# Mutating a minibinder against dTTP/UTP pyrophosphatase

The target was dTTP/UTP pyrophosphatase from Faecalicoccus.

Target sequence: MKIILASQSPRRKEILEEIGYQFEVIPSYTQEYFDPALPLEKAIQLVAYQKAADVHAKYPDDLVIGADTIVSFQNKIYGKPKDEQEAFSFLRDFSGKYQEVMTGICFLYKERQLCHTDITKVWFRDLSDEEIWDYIHTHNALDKAGAYGIQDSDFISHIDGSLSNVVGLGKESIVEMMKKISDW

Starting minibinder: SNKFEAFFEGKNPEQAEKILLKLLDKFGDKFDSSDFEQLLEIIKKYLKNDLGIKIITELFQLRLELARAAQ

Predicted structure:
């Protein structure tokens, strides 16, 4: 069974390689529907499904893995900030609190489907305005959902859940899902 | 007589799924419970053997429940 990662994310590619799977990257280019009325857990699964389904239509006899990640703070989704003032506002909101990083994962193979949502709580230490501005001016805050990267900041006091999920794909969930599909 | 039927005549299950999601995206907030009941009939008829039938059914059932609660 050949594995196809339906994602352009270099981080997800690296994570899947670290687990030790051989795979091809074939990105999905369709615009995915996100339903704002669903619980976030289900909404992100639907997005992951749509990415996998787009690729699966062309490769039904391969295992297609779709994924999508959102940052949620107090049940509100935080995307990429539009400018530096918005990046500052995001990090100011997160200071001393926690956010949830949610990744939907969907496996498609022939007529079979398995979907899962991986959730990690990320706790911020107290941040000064100076620290926030310094980070924004020295890193690519505008290219990151939630205005920060876990691997290039010291903003996080602790994590409850998978670190690789925060990066883009939970290793633990992938391994567990692969065990569940062993008879596919 | 289902008012959505014309959008789905001649469509394969993959095409029907995409049409359903486009209808929801463009008009979902304007649909009432009768609309969602009819769309669930469309799902049963046109998404037979579609890979996404379980996820799409769950989505439209939730939307139906929300529409009923709002009425």
């Amino acid at each position: 069974m050949k594995i196809i990662l339906a994602s352009q994310s270099p981080r997800r590619k690296e994570i899947l390689e670290e687990i030790g799977y051989q795979f091809e990257v074939i990105p999905s280019y369709t615009q995915e529907y996100f339903d704002p009325a669903l619980p976030l857990e289900k909404a992100i699964q639907l997005v992951a499904y749509q990415k996998a389904a787009d690729v699966h239509a062309k490769y039904p006899d391969d295992l297609v893995i779709g994924a999508d990640t959102i940052v949620s703070f107090q049940n509100k989704i935080y995307g990429k900030p539009k400018d530096e003032q918005e990046a500052f506002s995001f990090l100011r909101d997160f200071s001393g609190k926690y956010q949830e990083v949610m990744t939907g994962i969907c496996f498609l193979y022939k007529e079979r489907q398995l979907c899962h949502t991986d959730i990690t709580k990320v706790w911020f230490r107290d941040l000064s305005d100076e620290e926030i501005w310094d980070y924004i001016h020295t890193h690519n805050a505008l290219d990151k959902a939630g205005a920060y990267g876990i691997q290039d900041s010291d903003f996080i006091s602790h994590i409850d859940g998978s670190l690789s999920n925060v990066v883009g794909l939970g290793k633990e969930s992938i391994v567990e899902m692969m065990k569940k599909i062993s008879d596919w | 007589s289902n008012k959505f039927e014309a959008f789905f005549e001649g469509k394969n299950p993959e095409q029907a799924e995409k049409i359903l999601l486009k209808l929801l995206d463009k008009f979902g907030d304007k649909f009432d419970s009768s609309d969602f009941e009819q769309l669930l009939e469309i799902i049963k008829k046109y998404l037979k053997n579609d890979l996404g039938i379980k996820i799409i059914t769950e989505l439209f059932q939730l939307r139906l429940e929300l529409a009923r609660a709002a009425q």

All structures and outcomes here were computed, and none was confirmed by experiment.

Step 1. E58S shortened a glutamate on the binder's helix 3 that only grazed the target's K42. The variant was predicted to perform worse than the starting design, which remained the current lead. It could not be placed reliably on the target, but losing a negative charge near that lysine may have mattered.

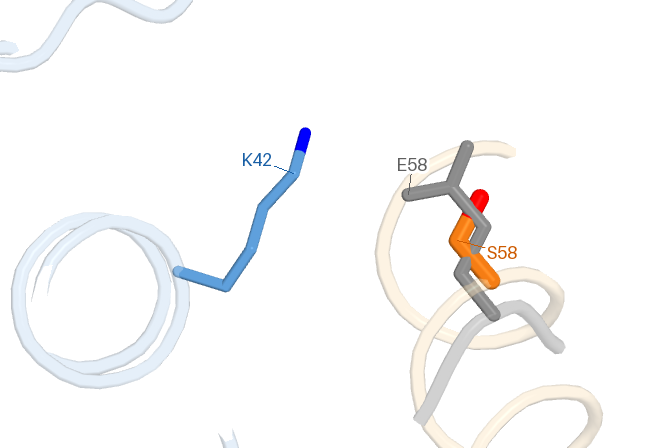
E58S beside the target's K42, with the old side chain in gray, the new one in orange and target residues in blue. Only one of the repeated predictions is pictured each time, with dashes for its possible hydrogen bonds; the text follows the consensus of the predictions, so the two can differ.

Step 2. R63M replaced a helix 3 arginine that hydrogen-bonded to the target's Y33, formed a salt bridge with D35 and touched A37. The mutation probably impaired binding, according to the prediction. Its new contacts were uncertain, though uncharged methionine cannot form that salt bridge.

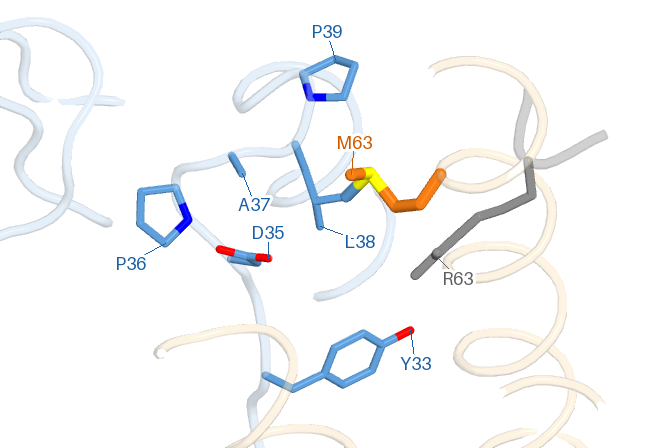
R63M with the target's Y33 and D35 through P39.

Step 3. L51I and R63Y changed the same arginine along with a helix 3 leucine, which lay against the target's H56, L108, E111 and R112 and made a backbone hydrogen bond to Q113. With both in the binder, predicted affinity fell. No dependable pose emerged, and the loss of arginine could have been enough to explain the drop.

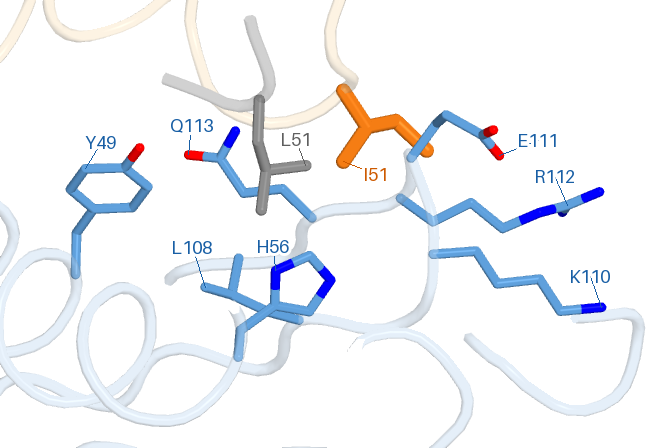
L51I overlaid on the earlier pose, near the target's H56, L108, E111, R112 and Q113.

Step 4. I55N put a polar amide in place of a helix 3 isoleucine resting against the target's Y49 and Q113. Computed affinity was lower than the current lead's. The binding geometry was unresolved, but asparagine is plausibly a poorer partner for a tyrosine ring than a nonpolar side chain.

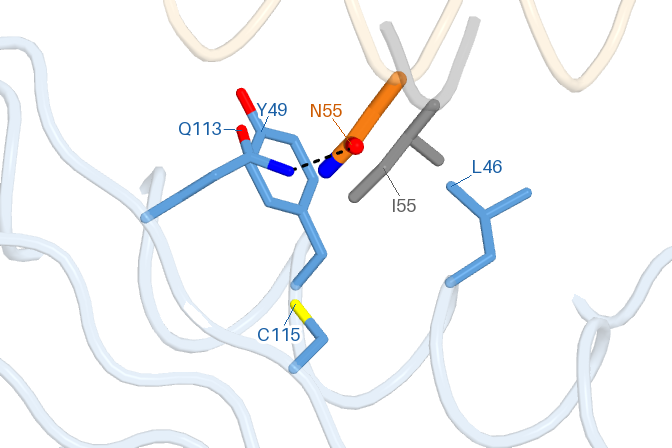
I55N among the target's L46, Y49, Q113 and C115.

Step 5. L24S and D25E altered neighbors on the binder's helix 1, both touching the target's Y33. The pair performed worse than the current lead in the prediction. With no trustworthy pose and no separation of the two effects, lost nonpolar contact with the ring was only one possible cause.

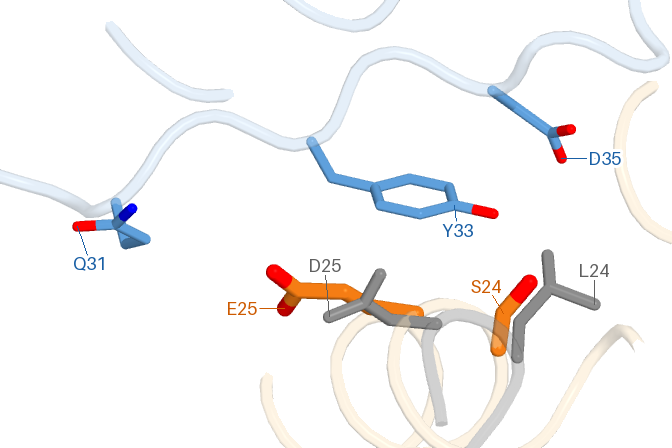
L24S and D25E near the target's Q31, Y33 and D35.

Step 6. L59K introduced a positive charge where a helix 3 leucine met the target's D35 and L38. Modelling suggested that it impaired binding. Where the lysine would sit was unclear, but placing a charge beside nonpolar L38 may have outweighed any attraction to D35.

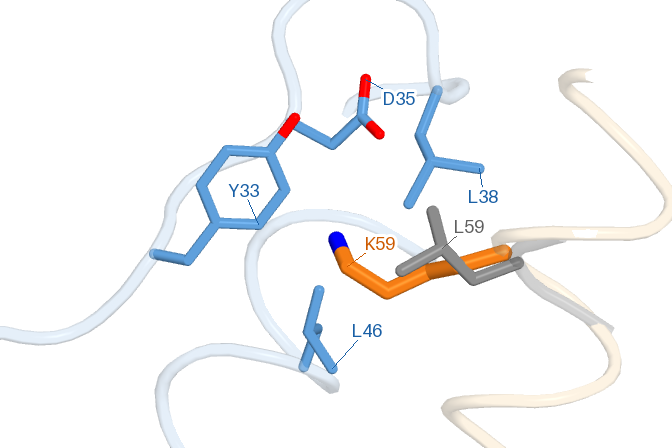
L59K overlaid on the earlier pose, with the target's Y33, D35, L38 and L46.

Step 7. E58T swapped the glutamate brushing the target's K42 for threonine. With this mutation, expected affinity fell. The variant had no well-defined pose, but threonine, like serine, is short and neutral, which again suggested a role for glutamate's charge or reach.

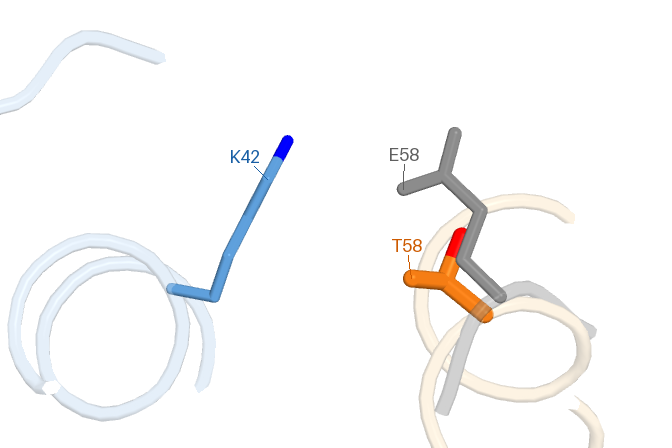
E58T overlaid on the earlier pose, beside the target's K42.

Step 8. R63H put histidine in place of the arginine contacting the target's Y33, D35 and A37. Predicted affinity came out below the current lead's. New contacts could not be assigned, although a shorter, mostly neutral side chain would likely pair poorly with D35.

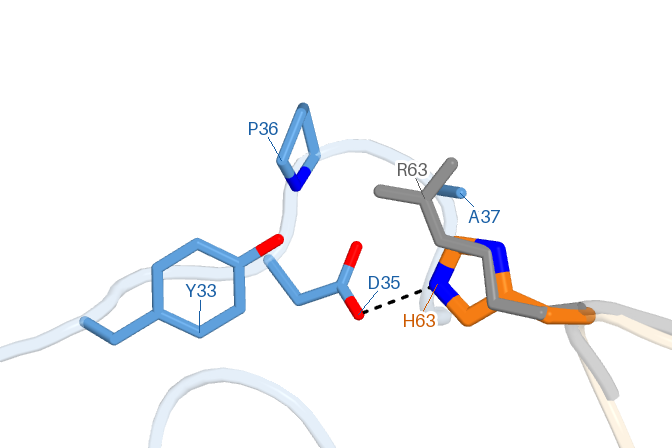
R63H with the target's Y33, D35, P36 and A37.

Step 9. L24V trimmed the helix 1 leucine lying against the target's Y33. The variant was computed to fare worse than the current lead. Its placement was uncertain, but valine's shorter reach or weaker preference for helices could have been responsible.

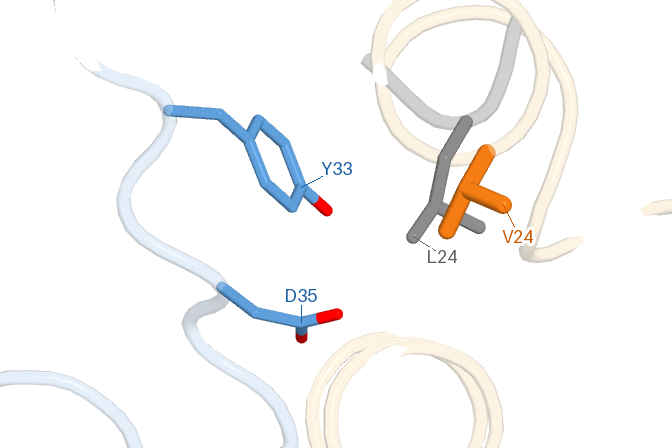
L24V overlaid on the earlier pose, near the target's Y33 and D35.

Step 10. L51S and L66K replaced two helix 3 leucines, the first nestled against the target's H56, L108, E111 and R112, the second just skimming A37. Together they were predicted to improve binding greatly, and the variant became the current lead. S51 retained only the E111 contact and the backbone hydrogen bond to Q113, while K66 settled against A37. The binder's E58 gained firmer contact with the target's K42, and its G52 lost a backbone hydrogen bond to the target's Y49. Lysine may have suited the loop around A37 better, but neither mutation was tested alone.

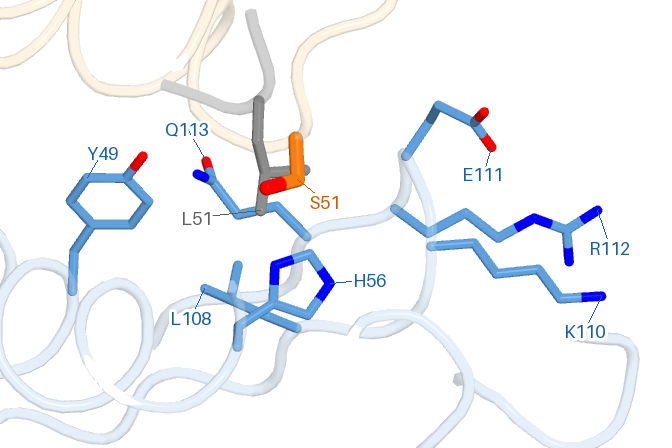
L51S among the target's H56, L108, E111, R112 and Q113.

Step 11. I56M changed a helix 3 isoleucine that scarcely reached the target's L46 and Y49. With methionine there, predicted affinity rose, and the mutation was kept. M56 rested against Y49, and the binder's I55 gained contact with L46. The longer, flexible chain probably reached this nonpolar patch more easily.

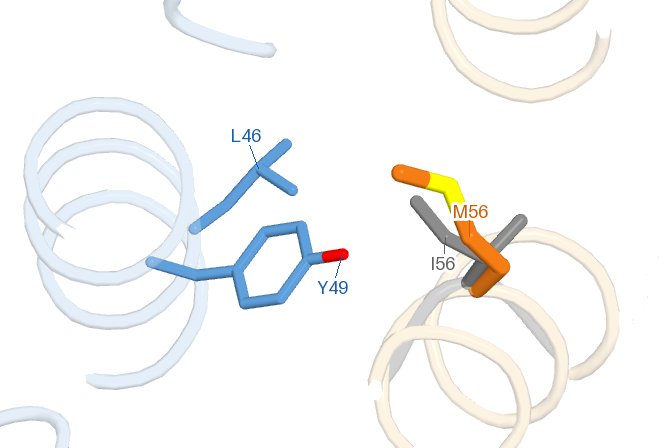
I56M beside the target's L46 and Y49.

Step 12. L62I moved the branch point of a helix 3 side chain touching the target's L38 and K42. Modelled affinity was higher, making this variant the current lead. I62 touched only L38, and the binder's M56 lost its contact with the target's Y49, so the contacts did not explain the gain.

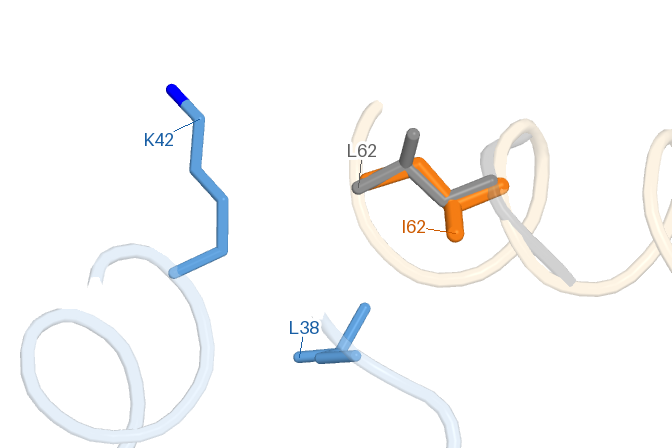
L62I beside the target's L38 and K42.

Step 13. I55M and I62K replaced two binder isoleucines, the first against the target's L46, Y49 and Q113, the second against L38. The variant was predicted to perform far worse than the current lead. No reliable complex emerged. A charge beside L38, a changed shape at binder position 55, or both may have disrupted the nonpolar fit.

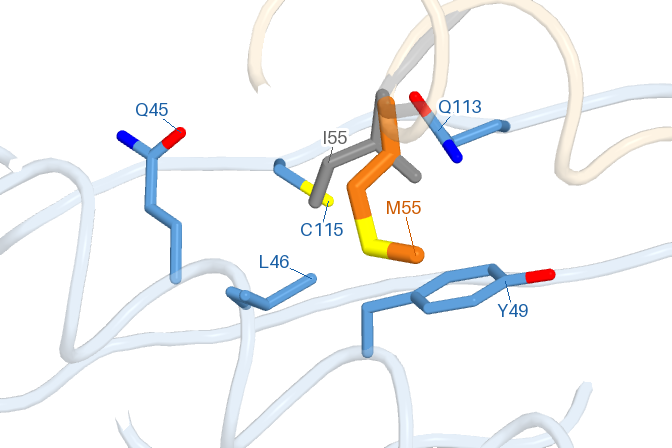
I55M overlaid on the earlier pose, with the target's Q45, L46, Y49, Q113 and C115.

Step 14. L59Y put an aromatic ring where the binder's leucine touched the target's D35, L38 and L46. The computation indicated weaker binding. Tyrosine kept those contacts, reached the target's Y33 and hydrogen-bonded to D35. However, the binder's S51 and R63 lost their hydrogen bonds to the target's Q113 and Y33, respectively, suggesting that the bulky ring had nudged the helix out of place.

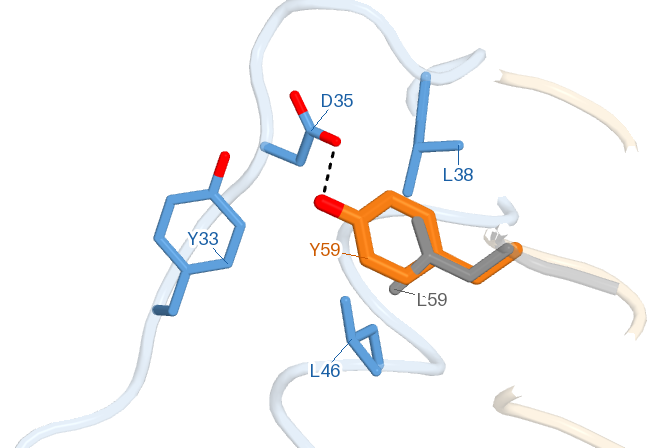
L59Y among the target's Y33, D35, L38 and L46.

Step 15. L21P replaced a helix 1 leucine that contacted the target's Y33 and Q50. With proline in the binder, predicted affinity fell sharply. P21 kept only Y33, and contacts shifted elsewhere. The binder's D50 and G52 gained backbone hydrogen bonds, S51 traded its earlier interactions for simple contact with the target's Q113, and I55 lost the target's L46. Proline lacks the backbone NH needed within a helix and probably distorted this one.

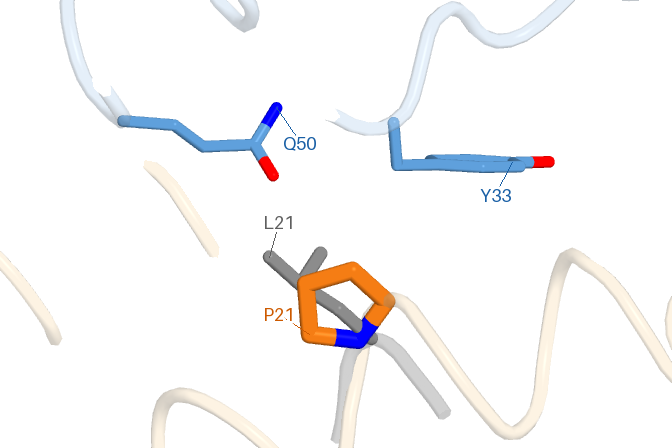
L21P near the target's Y33 and Q50.

Step 16. L24A shortened the leucine against the target's Y33, while G52S added a side chain to a helix 3 glycine lying at the edge of contact with the target's Y49 and Q113. Expected affinity was far lower than the current lead's. The pose was too uncertain to interpret, leaving lost ring contact and crowding by serine as possible causes.

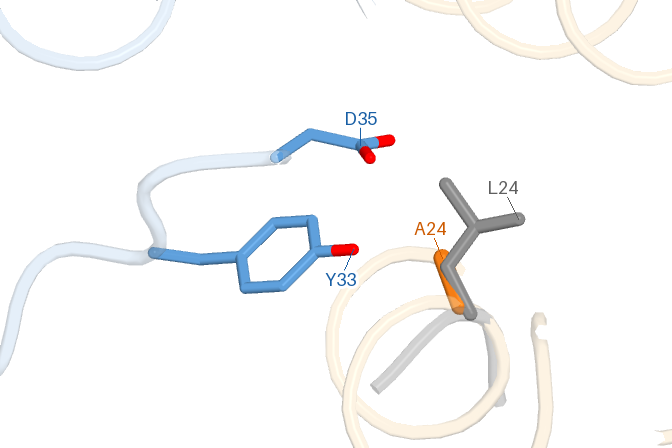
L24A near the target's Y33 and D35.

Step 17. S51P changed the serine that touched the target's E111 and made a backbone hydrogen bond to Q113, while L59V shortened the leucine against the target's D35, L38 and L46. The variant was predicted to outperform the current lead and replaced it. P51 kept serine's interactions and regained H56, L108 and R112, while V59 exchanged D35 for the target's K42. The binder's G52 recovered its bond to the target's Y49, and L21 and I62 reached the target's L46 and P39, respectively, although R63 lost its bond to the target's Y33. Proline may have suited this site near the start of helix 3, where a backbone NH matters less, but its contribution could not be separated from valine's.

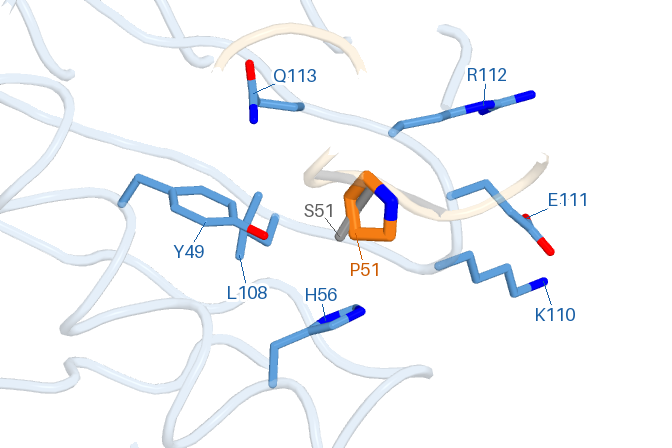
S51P among the target's Y49, H56, L108, E111, R112 and Q113.

The step 17 variant was the best overall. It carried L51P, I56M, L59V, L62I and L66K, had a confidently modelled interface, and was predicted to bind far better than the start.

Final sequence: SNKFEAFFEGKNPEQAEKILLKLLDKFGDKFDSSDFEQLLEIIKKYLKNDPGIKIMTEVFQIRLEKARAAQ

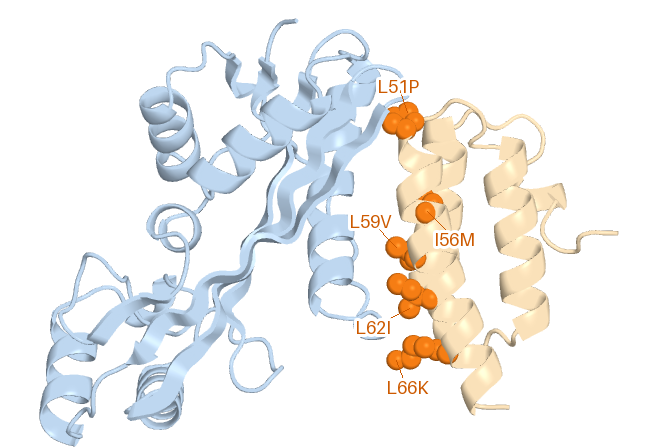
The final complex, with the target in pale blue, the binder in pale orange and side chains that differ from the start as orange spheres.

For this target, the predictions favored a helix 3 with a nonpolar center. The binder's I55, V59 and I62 covered the target's L38, L46 and Y49, with methionine preferred over isoleucine at neighboring position 56. Charged binder residues flanked this center: E58 and R63 formed salt bridges with the target's K42 and D35, and K66 hydrogen-bonded to the backbone of its A37. Near the start of the helix, P51 and G52 made backbone hydrogen bonds to the target's Q113 and Y49. On helix 1, leucines were favored at 21 and 24, facing the target's L46, Q50 and Y33, while E17, never varied, hydrogen-bonded to its Y49.

The predictions argued against removing the charge at binder positions 58 or 63, shrinking L24, or placing asparagine at 55, lysine or tyrosine at 59, or proline at 21. Serine at 52, methionine at 55 and lysine at 62 also called for caution, though each was tested only alongside another mutation.